Q: What surface of the target does this binder cover?

A: The target is a DUF1877 domain-containing protein from Streptomycetaceae. The 70-residue minibinder lays its helix across a largely hydrophobic patch and its first strand along an acidic loop. All structures and outcomes here are computed, so experiments might show something different.

Q: The target sequence is: MSVDFFWRRVDGTVLDELSPTELRALVPGWSDDDFGPLYAAGAVLAVERNGYLMHVALMKAVGGAGPDLRAAQLPVFGGEERTAVEGDPDCDAEFGEMAVWVLRPDEVRTASAFLDAVGVDELVGTVDAVLAGEVASLGFATPWSEAWAGDLSADLRALKDYFAQAAAAGDAMVKVEAA

The starting binder, our first reference, is: GYRIRIRKIRWRDYKIIIIAVYDDDNNIVEAEVKIFKVDENGNETLVKSMVYKKLMPMPELLYLILLILR

Backbone model:
């Protein structure tokens, strides 16, 4: 079963005004009636399989250390946690159906600048052996392939274009990791 | 310096206990993860234990845990 990744552009004031539950509600799932319209408007991005692999590729682009490390994390896994906590006294959080993270406008700009600089069109080819190793070690049923690399490259380009639009608008972002 | 935090997470019939060492940038540098299956009577049985020694943000660790449980 995949872990799906969703991004929603929002005005930055929303992050301080809405509760975790309200923030989560802004991000439609695949089957929600408003997913299609929001996707068509450029408000939402969604990735089914390749979210983790995009992150792996971006992290390899910076060599795992240095001042660009945080910037490489921001597109996929970086940000401030806002996951809603249900009332179980033995648990800090319910990772139930979804986890919620946010990026402030300056973090969106940082991520966009990084995605512009990294050369996403060539990245998958540059780190192909690393991606093949990750797919094998993570136990995916399908082996790494040229077709998969093409799909990942397309998702990275979509990620770059989405972040560029958000940064240009001065937007913040709500990020959802759903299983 | 490094900080140690314990996270307790419920997902479906699992209870996940994470003992994580964080650096000053709030990245995890080491994590011990124990996963318990919780039955309908509330009994907990340890089903998986692992250690990660990798610099990563918490959402990345959660992704890796979910992949194990899929």
């Amino acid at each position: 079963m995949s872990v799906d990744f969703f991004w929603r552009r929002v005005d930055g004031t929303v992050l301080d005004e809405l509760s975790p539950t309200e923030l989560r509600a802004l991000v439609p799932g695949w089957s929600d009636d408003d997913f299609g319209p929001l996707y068509a408007a450029g408000a939402v991005l969604a990735v089914e399989r390749n979210g983790y692999l995009m992150h792996v590729a971006l992290m390899k682009a910076v060599g795992g250390a240095g001042p660009d490390l945080r910037a490489a994390q921001l597109p996929v896994f970086g940000g401030e946690e806002r996951t809603a906590v249900e009332g179980d006294p033995d648990c800090d959080a319910e990772f139930g159906e979804m986890a919620v993270w946010v990026l402030r406008p300056d973090e969106v700009r940082t991520a966009s600048a990084f995605l512009d600089a990294v050369g996403v069109d060539e990245l998958v080819g540059t780190v192909d052996a690393v991606l093949a190793g990750e797919v094998a070690s993570l136990g995916f049923a399908t082996p790494w392939s040229e077709a998969w690399a093409g799909d990942l490259s397309a998702d990275l380009r979509a990620l770059k274009d989405y972040f560029a639009q958000a940064a240009a608008a001065g937007d913040a972002m709500v990020k959802v990791e759903a299983a | 310096g490094y900080r140690i935090r314990i996270r307790k997470i419920r997902w479906r019939d699992y209870k996940i206990i994470i003992i994580a060492v964080y650096d000053d940038d709030n990245n995890i540098v080491e994590a011990e993860v124990k996963i318990f299956k919780v039955d309908e009577n509330g009994n907990e049985t340890l089903v998986k234990s692992m250690v990660y020694k990798k610099l990563m943000p918490m959402p990345e660790l959660l992704y890796l845990i979910l992949l194990i449980l899929r």

What happens to binding with I6V?

A: It is predicted to be roughly unchanged, so the reference stays. In the first strand, I6 has no lasting target contact, and valine only grazes target D92.

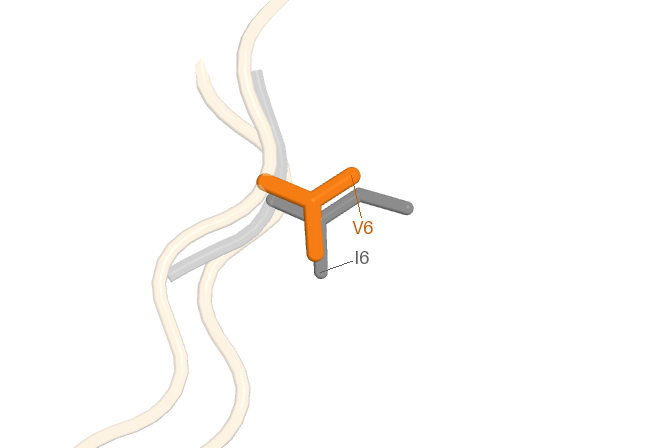
I6V, with the old side chain gray and the new one orange; target residues, otherwise blue, are too distant to draw. In every panel, a dashed line is a polar contact in that particular model; the text follows the consensus of the predictions, so the two can differ.

Q: Does P59S give the target a stronger partner than the reference?

A: Yes, a stronger one is predicted, and it becomes the reference. Like proline, this helix serine rests against target F77 and W101, and it adds a hydrogen bond to the F77 backbone. A small residue without proline's constraints may suit the spot, whether or not that bond matters.

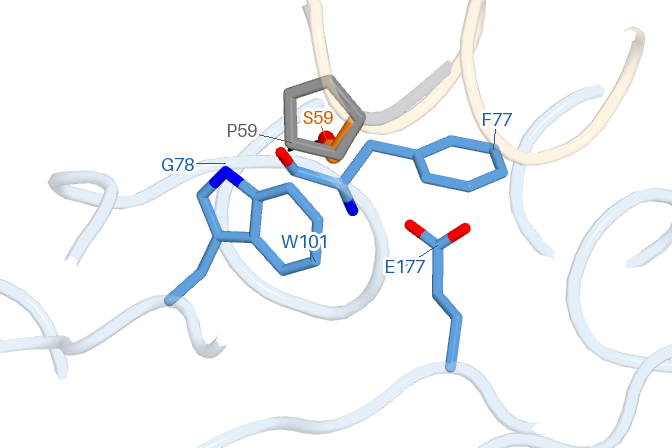
P59S beside target F77, G78, W101 and E177.

Q: Would L62M, L64F and R70Q hurt how the binder sticks?

A: No, they are expected to help greatly, and all carry forward. In the helix, M62 keeps target W101 and trades F95 for M98, while F64 reaches target L138 as well as Y52. Terminal Q70 keeps target M1 and adds a hydrogen bond to the S2 backbone. Fuller packing plausibly helps, but no single mutation can take the credit.

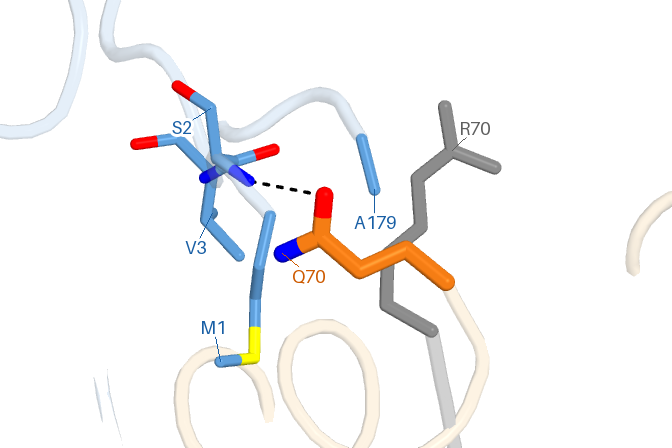
R70Q beside target M1, S2, V3 and A179.

Q: What happens if we go with S59K?

A: Predicted binding gets much weaker, so serine stays. No reliable bound arrangement emerges. A long, charged lysine probably cannot fit where serine nestles against target F77 and W101.

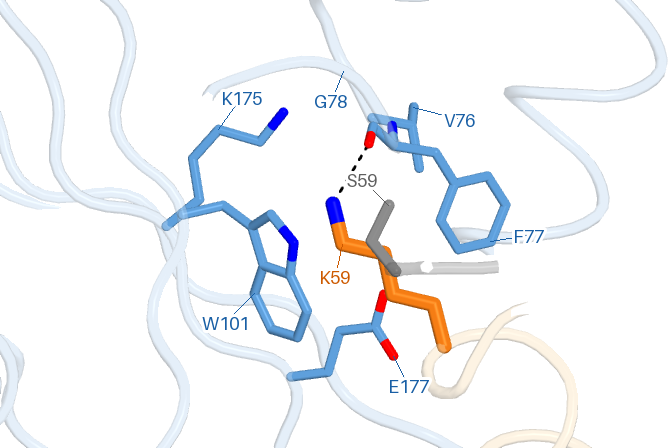
S59K with target F77, W101, K175 and E177.

Q: Do K8H, M58R and F64V make a stronger partner?

A: No, a far weaker one in the prediction, and they are dropped. In the reference, K8 forms a salt bridge with target D92, helix residue M58 skims target E81 and W101, and F64 covers target Y52 and L138. The variant cannot be placed with confidence, so lost charge pairing and packing are only possible causes.

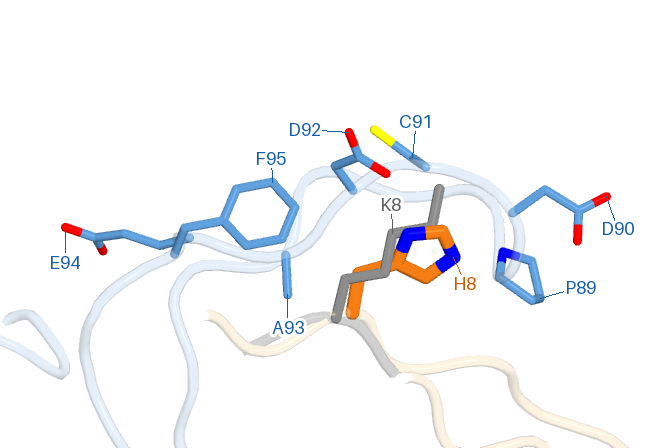
K8H beside the target loop from P89 to F95.

Q: Would I6V, I17L and P57L hurt binding?

A: No, they are predicted to help, and this becomes the reference. Just before the helix, L57 touches target Q73 as well as the F77 that proline met. Second-strand L17 loses its hold on target F95, and V6 remains marginal. Binder K8 and R10 gain salt bridges to target D90 and D88, respectively. Leucine's reach at 57 may contribute, though it is not tested alone.

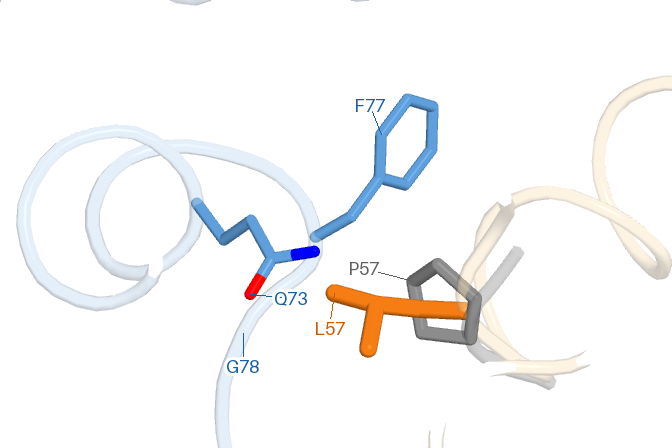
P57L beside target Q73, F77 and G78.

Q: What do K8E, E44M and F64W do to binding?

A: It weakens sharply in the prediction, and the reference stands. E8 loses lysine's salt bridge to target D90 and brings negative charge to an acidic loop, a plausible cost. Fourth-strand M44 removes a like charge near that same aspartate, and W64 keeps phenylalanine's partners. Their separate effects are unknown.

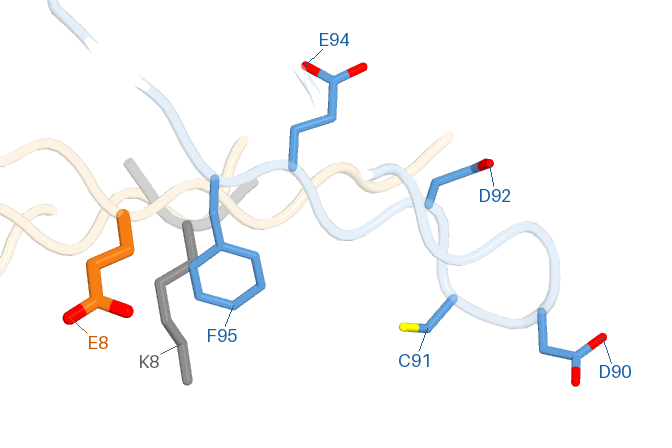
K8E with target D90, C91, D92, E94 and F95.

Q: Does the target get a stronger partner from R3E, I9Y and M58L?

A: Yes, as modelled, and all three join the reference. In the first strand, I9 lies against target F95, whereas Y9 meets target M98 and A99 and hydrogen-bonds to E81. Tyrosine offers both a ring for packing and a polar tip. Binder L58 settles onto target W101, while position 3 stays out of contact. The gain may be shared.

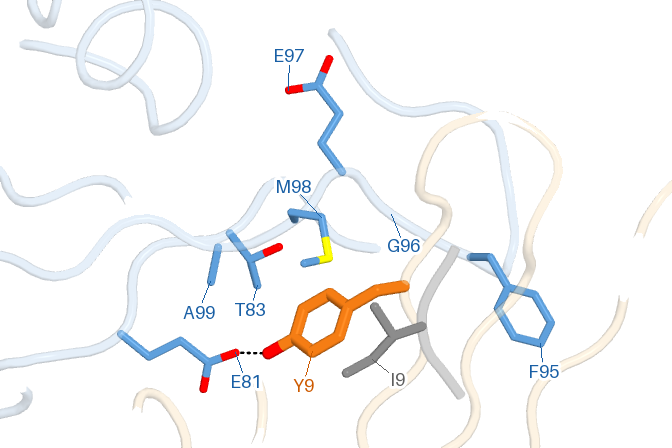
I9Y with target E81, F95, M98 and A99.

Q: Would R7E, V51T and S59A loosen the binder's grip?

A: No, little effect is predicted, and the reference is unchanged. E7 turns a salt bridge with target E81 into a like-charge pairing, and fourth-strand position 51 stays off the interface. A59 keeps serine's packing without its hydrogen bond. Neither polar link seems essential, unless the mutations offset each other.

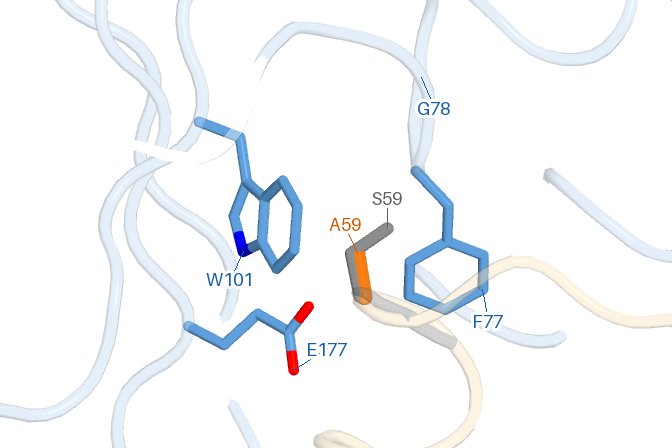
S59A beside target F77, G78, W101 and E177.

Q: What happens with E60Q, Y63S and L66E?

A: Computed binding is far weaker, so these helix mutations are discarded. Y63 sits among target V3, F5, Y52 and F77, where serine holds nothing. L66 contacts target V3, M98, E177 and A179, but the binder shifts and E66 meets target F95 instead. Position 60 moves from target F77 to M1 and L138. Stripping the helix of hydrophobic bulk probably unseats it.

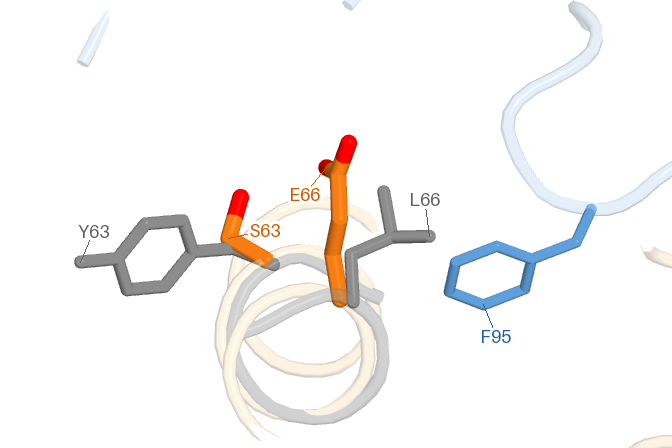
Y63S and L66E near target F95, with the old binder laid onto the new pose.

Q: Do K8R, Y9E and R10V yield a stronger partner?

A: No, a weaker one is expected, and the reference holds. R8 and E9 lose the steady contacts of K8 and Y9. V10 merely brushes target F95, without R10's backbone hydrogen bond to target G96. The strand appears to loosen from the loop.

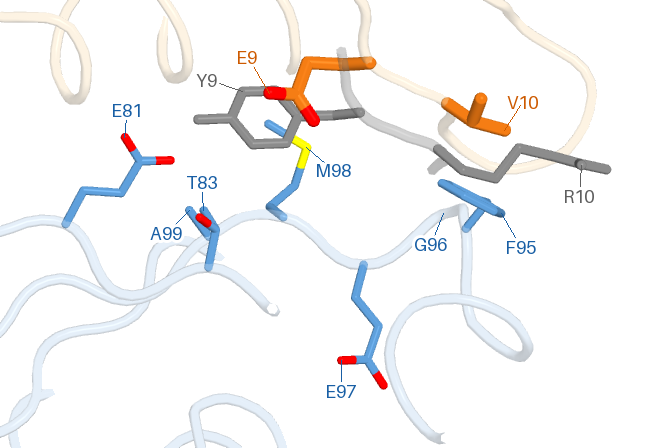
Y9E and R10V with target E81, F95, G96 and M98.

Q: Would Y9N alone hurt?

A: Yes, it is predicted to hurt, so tyrosine stays. Asparagine still touches target M98 and finds the E97 backbone, but gives up A99 and the hydrogen bond to E81. This suggests that tyrosine's size and reach matter.

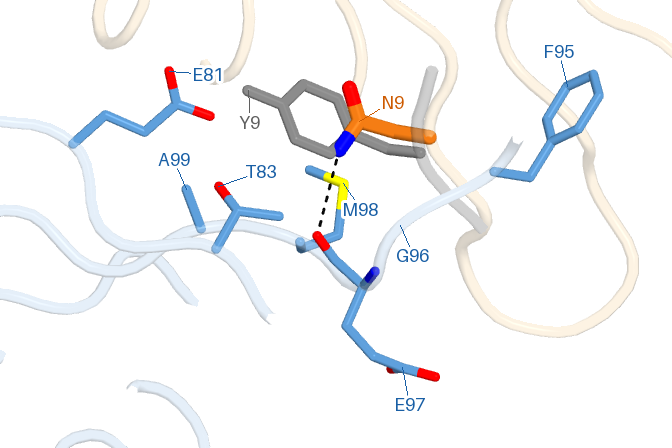
Y9N with target E81, E97, M98 and A99.

Q: How does binding respond to L17A?

A: It is modelled as about the same, and leucine is kept. Alanine rests on target F95, which leucine only skims, but that contact brings no evident benefit.

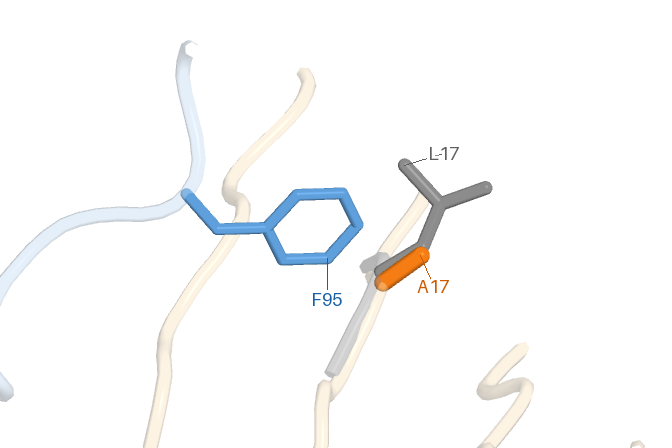
L17A beside target F95.

Q: Does N27S make a stronger partner?

A: No, a predicted equivalent, so the reference remains. Third-strand N27 hydrogen-bonds to target Q73 and serine does not, suggesting that the bond is dispensable.

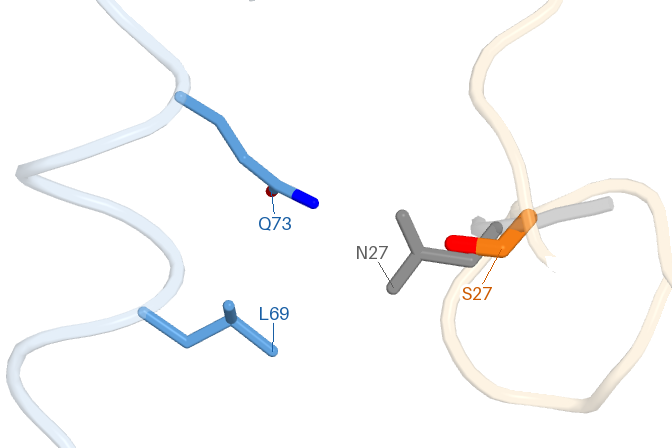
N27S with target L69 and Q73.

Q: Would K15Q, L57A and M62Q hurt binding?

A: Yes, they are expected to, and they are not kept. Second-strand Q15 retains target F95, but A57 hardly reaches leucine's partners, target Q73 and F77. Q62 keeps target M98 and W101 and adds a hydrogen bond to the A99 backbone, while binder Y9 loses its packing there. Less bulk at 57 and more polarity at 62 could both contribute.

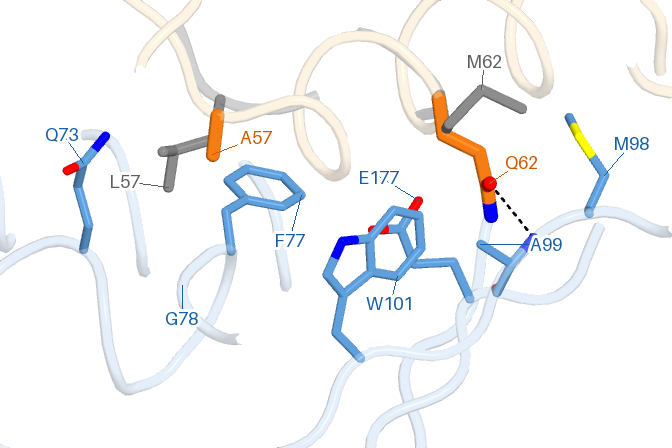
M62Q and L57A with target Q73, F77, M98, A99 and W101.

Q: Which design comes out best overall?

A: The one from the R3E, I9Y and M58L trial, predicted to bind far better than the start. It also carries I6V, I17L, P57L, P59S, L62M, L64F and R70Q.

Its sequence is: GYEIRVRKYRWRDYKILIIAVYDDDNNIVEAEVKIFKVDENGNETLVKSMVYKKLMLLSELMYFILLILQ

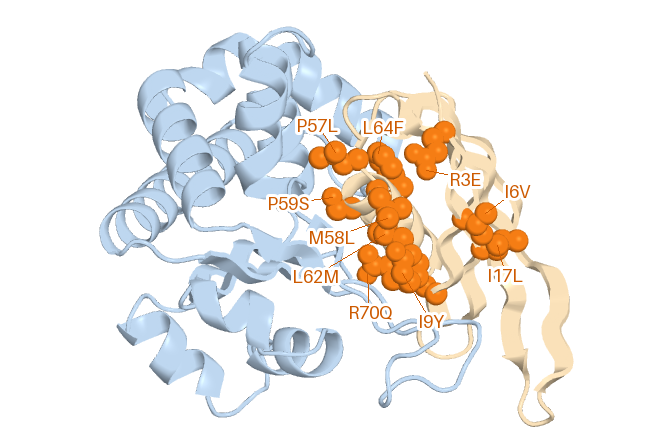
The final complex, with the target pale blue, the binder pale orange and side chains that differ from the start as orange spheres.

Q: What does this target want from a binder?

A: The predictions favor a hydrophobic helix face, with aromatic Y63 and F64 and nonpolar L58, M62, L66 and L67, covering target V3, Y52, F77, M98, W101 and L138. They also favor leucine at binder position 57, a small residue at 59, and a first strand that pairs with the target loop's backbone while presenting K8 and Y9. Single mutations support the choices at 9 and 59; the rest relies on grouped mutations and modelled contacts.

They disfavor a long, charged residue at 59 and a short polar one at 9. Less certainly, they argue against acidic residues at 8 and 9, and against shrinking the hydrophobic face or making it polar.